The target is a Pasteurellaceae protein annotated as containing a transferrin-binding protein B C-lobe/N-lobe beta-barrel domain.

Target sequence: MKRTNVALAILISLGLAACSSGGGSSSPSNNQASTTDKSTEITAPTEPAKPTESATPTEPAKPAEPTTPTEPAKPVEAPKPATNDPLPQEETPYTKNFPSVGGGFIIPTEDKIKFASLTSQNSQLIQSLDVEGKSIPLSQPGIQSNNINIQDANRQLVVRKGENTLISFVKQTDLTNQYLLTSGTNITKTMPTEGAVSYKGHSLNIYAKDNTGGIDSLVEGSAEFVADFNQKTLTGTVSAATDNDFIPVAIKASITNNTFTGSSNGVSVQGGFFGKNAEELIGDYTRTEQSLKQQNAIGVFQAKQTK

Starting minibinder: LKKKVPVVYKGIPILLDIKGKGRESVVINIDVNTADEKEKAAVMSFLQAVLDEAGKLFERVKLLITYKDGARQSFEN

All structures and binding effects here are predicted, not measured, and may be mistaken.

## Round 1: K3M/E53D

We begin with K3M/E53D. Lys3, in the binder's first strand, has no lasting target contact, while Glu53, in its helix, rests against target Leu11.

Predicted binding is essentially unchanged, so we keep the starting design as the running best. The pose shifts, with Met3 now meeting Leu11 and Asp53 meeting target Ser13. This exchange of partners brings no evident advantage.

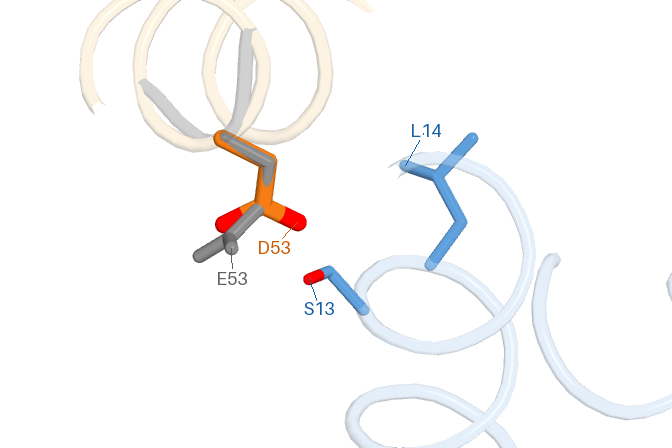
E53D near target Ser13 and Leu14, with the old binder overlaid on the new pose, the old side chain gray, the new one orange and target residues blue. In every panel, a dashed line is a polar contact in that particular model; a bond that most other predictions lack is treated as absent in the text.

## Round 2: Q48V

Next is Q48V, in the helix. The binder's Gln48 lies against target Ile143 and hydrogen-bonds to the backbone of target Gln144.

The substitution is predicted to impair binding, and we drop it. Val48 touches target Gly142 and Ile143, but its side chain cannot form hydrogen bonds. Losing the link to Gln144 probably matters, even though binder Glu76 gains a backbone bond to target Asn146.

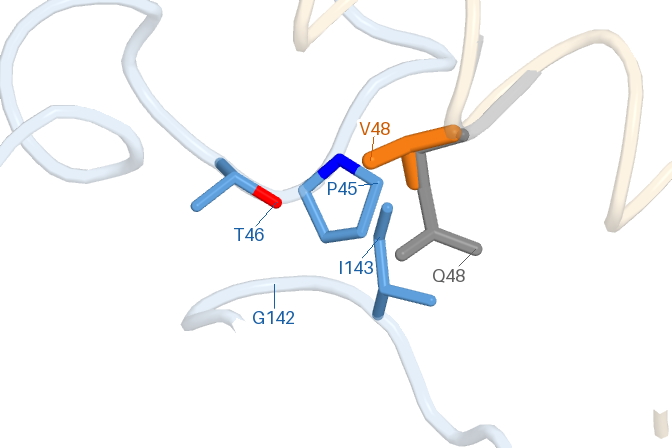
Q48V with target Gly142 and Ile143, the old binder overlaid on the new pose.

## Round 3: P6K/E24K

P6K/E24K alters the binder's first and third strands. Neither Pro6 nor Glu24 holds a consistent contact with the target.

The pair is expected to help and becomes the running best. The pose moves, but neither lysine finds a regular partner, so contacts do not explain the gain. Replacing proline restores a backbone NH, which may suit a strand, and both substitutions make the binder more positive. We cannot tell which one matters.

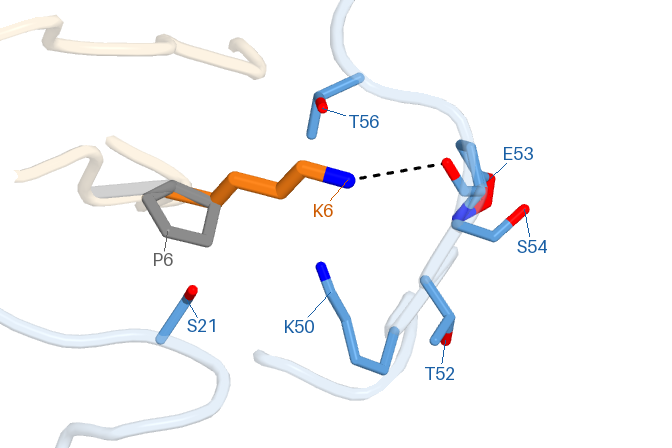
P6K with target Lys50, Thr52, Glu53 and Ser54, the old binder overlaid on the new pose.

## Round 4: A54D/A71M

With A54D/A71M, two binder alanines grow. Ala54, in the helix, only grazes target Leu11, and Ala71, in the fifth strand, sits against target Asp152.

This variant is far inferior by the score and is discarded. Asp54 meets target Val6 in a shifted pose, while Met71 stays against Asp152. A charge beside a nonpolar residue could be costly, as could extra bulk at 71, but the two effects cannot be separated.

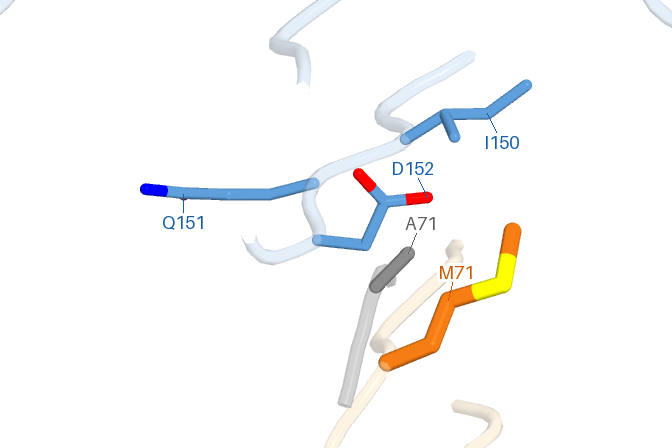
A71M with target Ile150, Gln151 and Asp152.

## Round 5: L51K

Now consider L51K. In the binder's helix, Leu51 makes a nonpolar contact with target Ile143.

Lysine here is predicted to improve binding, and it joins the running best. Lys51 still touches Ile143, reaches target Ser145 and hydrogen-bonds to the backbone of target Gln144. Its carbon chain likely stands in for leucine while its amino group adds a polar anchor. Meanwhile, binder Glu76 trades a hydrogen bond to target Asn147 for a backbone bond with Asn146.

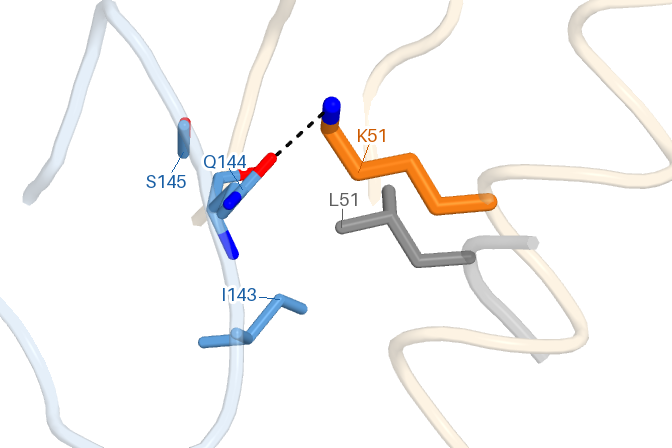
L51K with target Ile143, Gln144 and Ser145.

## Round 6: F46Y

F46Y adds a hydroxyl to a ring in the binder's helix. Phe46 only brushes target Leu14.

The result is about level by the score, so phenylalanine stays. Tyr46 lies against target Leu16, and the binder adopts a different pose. That such a rearrangement makes so little difference suggests this contact is loosely defined.

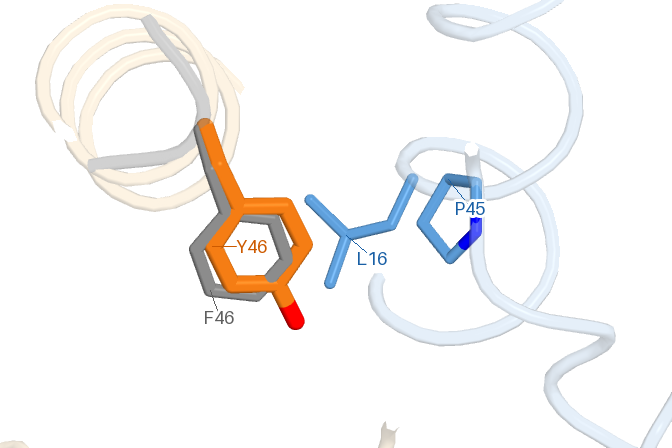
F46Y with target Leu16 and Pro45, the old binder overlaid on the new pose.

## Round 7: M44Q

Earlier in the same helix comes M44Q. The binder's Met44 lies across target Gln140, Gly142 and Ile143.

We expect this substitution to hurt, and it is set aside. Gln44 keeps the first two contacts and hydrogen-bonds to Gln140, but no longer touches Ile143. Binder Glu76 also loses its backbone bond to target Asn146. The new hydrogen bond apparently cannot make up for methionine's nonpolar packing.

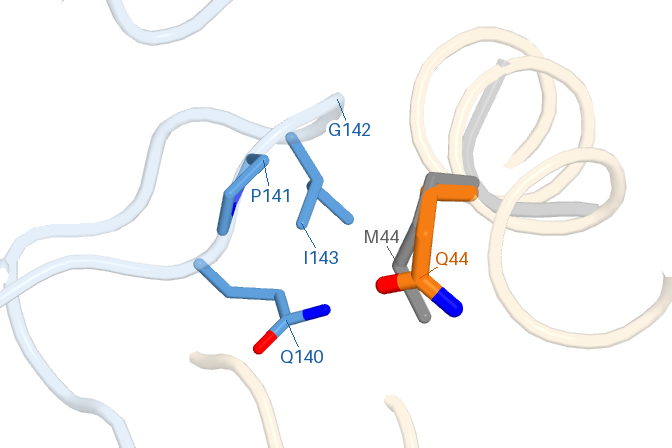
M44Q with target Gln140, Pro141, Gly142 and Ile143, the old binder overlaid on the new pose.

## Round 8: L1Y/K3Q

L1Y/K3Q takes us to the start of the binder's first strand. Leu1 contacts target Thr4 and Val6, and Lys3 now rests on target Ala7.

No real change in binding is predicted, and the running best stands. Tyr1 touches target Arg3, Val6 and Ala7 and hydrogen-bonds to the Ala7 backbone, while Gln3 stays on Ala7. This end of the target may be too mobile to reward an extra bond.

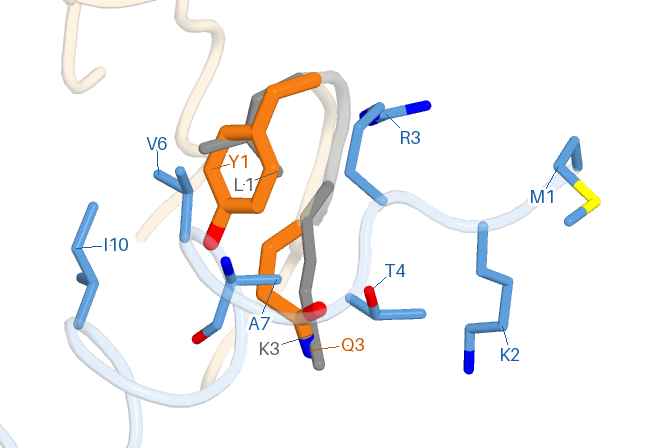
L1Y/K3Q with target Arg3, Thr4, Val6 and Ala7.

## Round 9: A49L/A71G

In A49L/A71G, one binder alanine grows and another shrinks. Ala49, in the helix, skims target Leu14, and Ala71, in the fifth strand, touches target Asp152.

The pair is expected neither to help nor to hurt, so both alanines remain. Leu49 finds no stable partner, and Gly71 only grazes target Gln151 and Asp152. Unless the effects cancel, neither alanine side chain seems to contribute much.

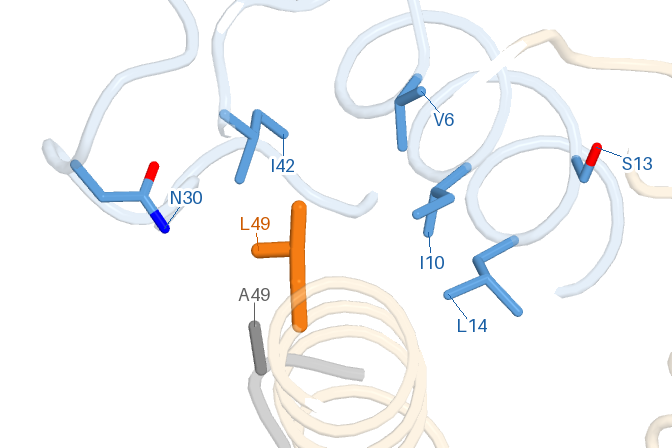
A49L with target Ile10, Ser13 and Leu14.

## Round 10: K6S/K10R

K6S/K10R replaces two binder lysines. Lys6, in the first strand, has no persistent target contact, while Lys10, in a loop, leans on target Thr43.

By the score this is roughly a tie, and we keep the lysines. Neither Ser6 nor Arg10 holds on to the target. The Thr43 contact thus looks dispensable, and the gain in round 3 probably does not require lysine specifically at position 6.

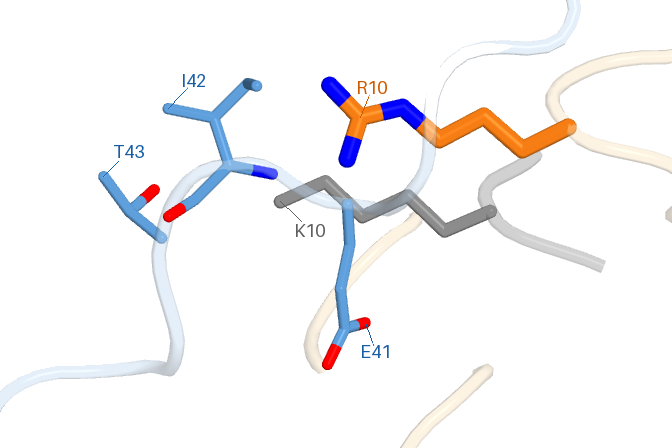
K10R with target Glu41, Ile42 and Thr43.

## Round 11: E53M

E53M removes a charge from the binder's helix. In the current model, Glu53 touches target Ala9, Ile10 and Ser13.

Predicted binding stays much the same, and glutamate is retained. Met53 settles against target Leu11 as the pose shifts. That pairing looks chemically suitable, but this position's partners vary between models, so there may be no fixed pocket to fill.

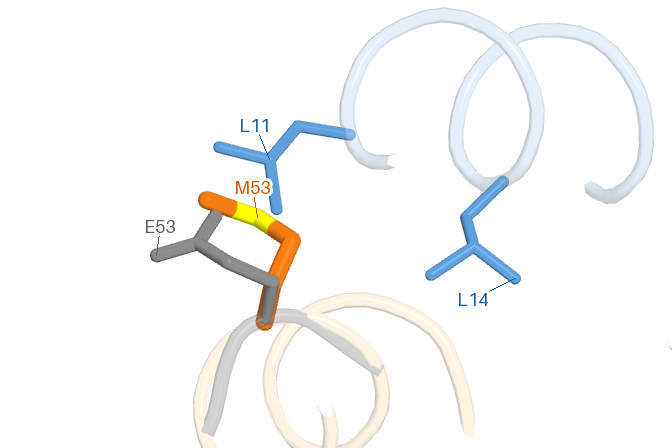
E53M with target Leu11 and Leu14, the old binder overlaid on the new pose.

## Round 12: F75W

F75W enlarges an aromatic residue in the binder's fifth strand. Phe75 nestles among target Gln140, Ile143, Ser145 and Ile148.

The larger ring is predicted to impair binding severely, and we reject it. Trp75 keeps the two isoleucines but loses Gln140 and Ser145, and the binder takes a different pose. The likely reason is a site that fits a phenyl ring closely and cannot accept an indole without rearranging.

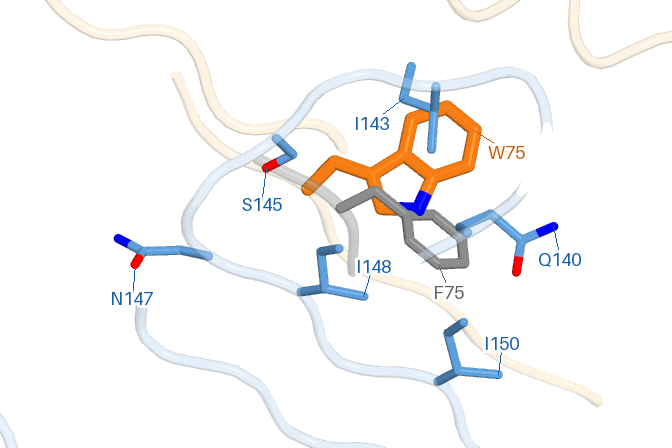
F75W with target Gln140, Ile143, Ser145 and Ile148.

## Round 13: K3L/E76W

K3L/E76W changes both ends of the binder. Lys3, in the first strand, touches target Ala7. Glu76, in the fifth, makes backbone hydrogen bonds with target Ser145, Asn146 and Asn147.

This design is superior by the score and becomes the running best. Trp76 keeps backbone bonds to Ser145 and Asn147 and lies across target Asn147, Asn149 and Arg160. Leu3 only brushes target Asn5, Ala9, Lys38 and Thr40. Binder Asn77 now touches and hydrogen-bonds to Asn146, and binder Lys4 meets target Ser39, although Lys51 leaves Ser145.

A broad ring covering amide and arginine side chains is a plausible source of the gain, but neither substitution is tested alone.

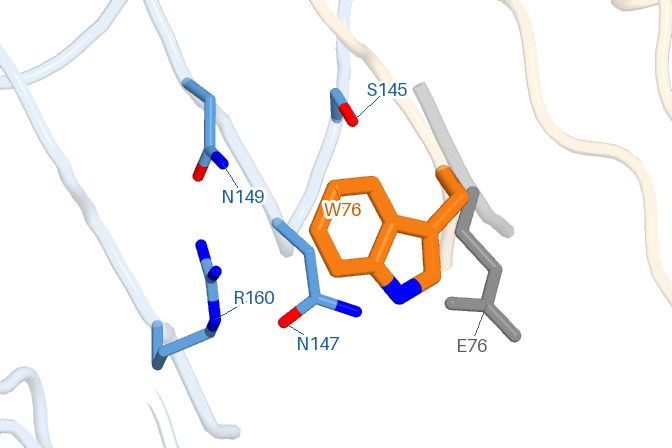
E76W with target Ser145, Asn147, Asn149 and Arg160.

## Round 14: E53D

E53D, on its own here, shortens an acidic side chain in the binder's helix. Glu53 at this point makes only glancing contact with target Leu11.

The expected effect is negligible, and the running best is unchanged. Asp53 rests against Leu11 in a shifted pose. As in rounds 1 and 11, the side chain at this position seems to matter little.

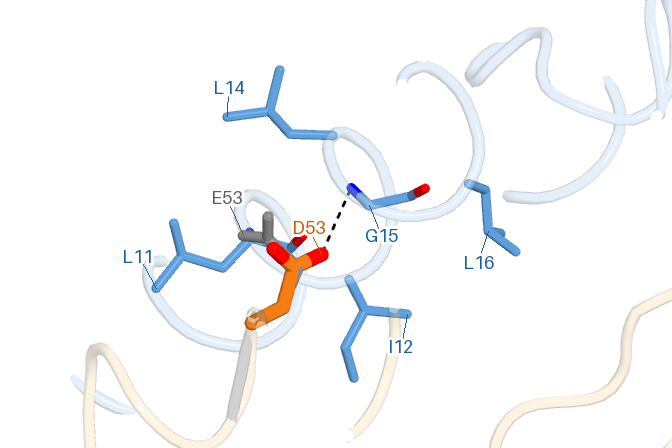
E53D with target Leu11, Ile12 and Leu14, the old binder overlaid on the new pose.

## What the predictions favor

The best design overall comes from round 13 and carries K3L/P6K/E24K/L51K/E76W. It is far superior to the start by the score, and its interface is predicted with confidence.

Final minibinder: LKLKVKVVYKGIPILLDIKGKGRKSVVINIDVNTADEKEKAAVMSFLQAVKDEAGKLFERVKLLITYKDGARQSFWN

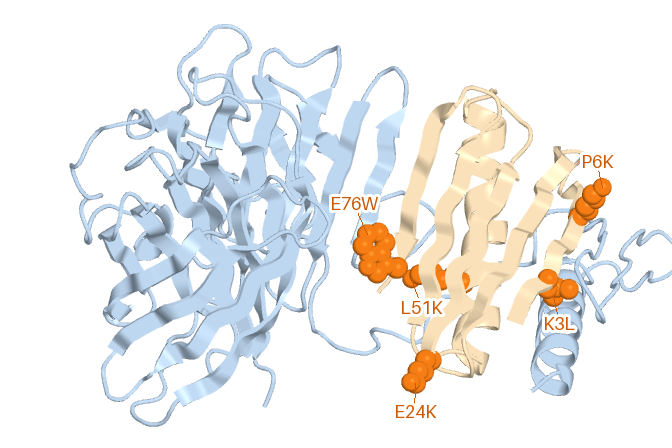
The final complex, with the target pale blue, the binder pale orange and side chains that differ from the start as orange spheres.

The predictions favor a binder that pairs its backbone with the target's strand. Binder Arg72, Ser74 and Trp76 bond to target Gln151, Asn149 and Asn147, respectively, a register already present at the start. In the final model, binder residues 4 to 7 also pair with target Lys38, Thr40 and Ile42, which makes proline at 6 look unsuitable.

The side chains that matter most gather around target residues 140 to 149. Binder position 75 favors phenylalanine, and 44 favors nonpolar methionine. Positions 48 and 51 favor long side chains with polar tips, glutamine and lysine, that reach the backbone of target Gln144. Position 76 suits tryptophan, though that evidence is shared with K3L.

The substitutions to avoid are tryptophan at 75, valine at 48, glutamine at 44, and aspartate at 54 combined with methionine at 71. Changes at binder positions 1, 46, 49 and 53, which face the target's variably placed N-terminal segment, bring little predicted benefit.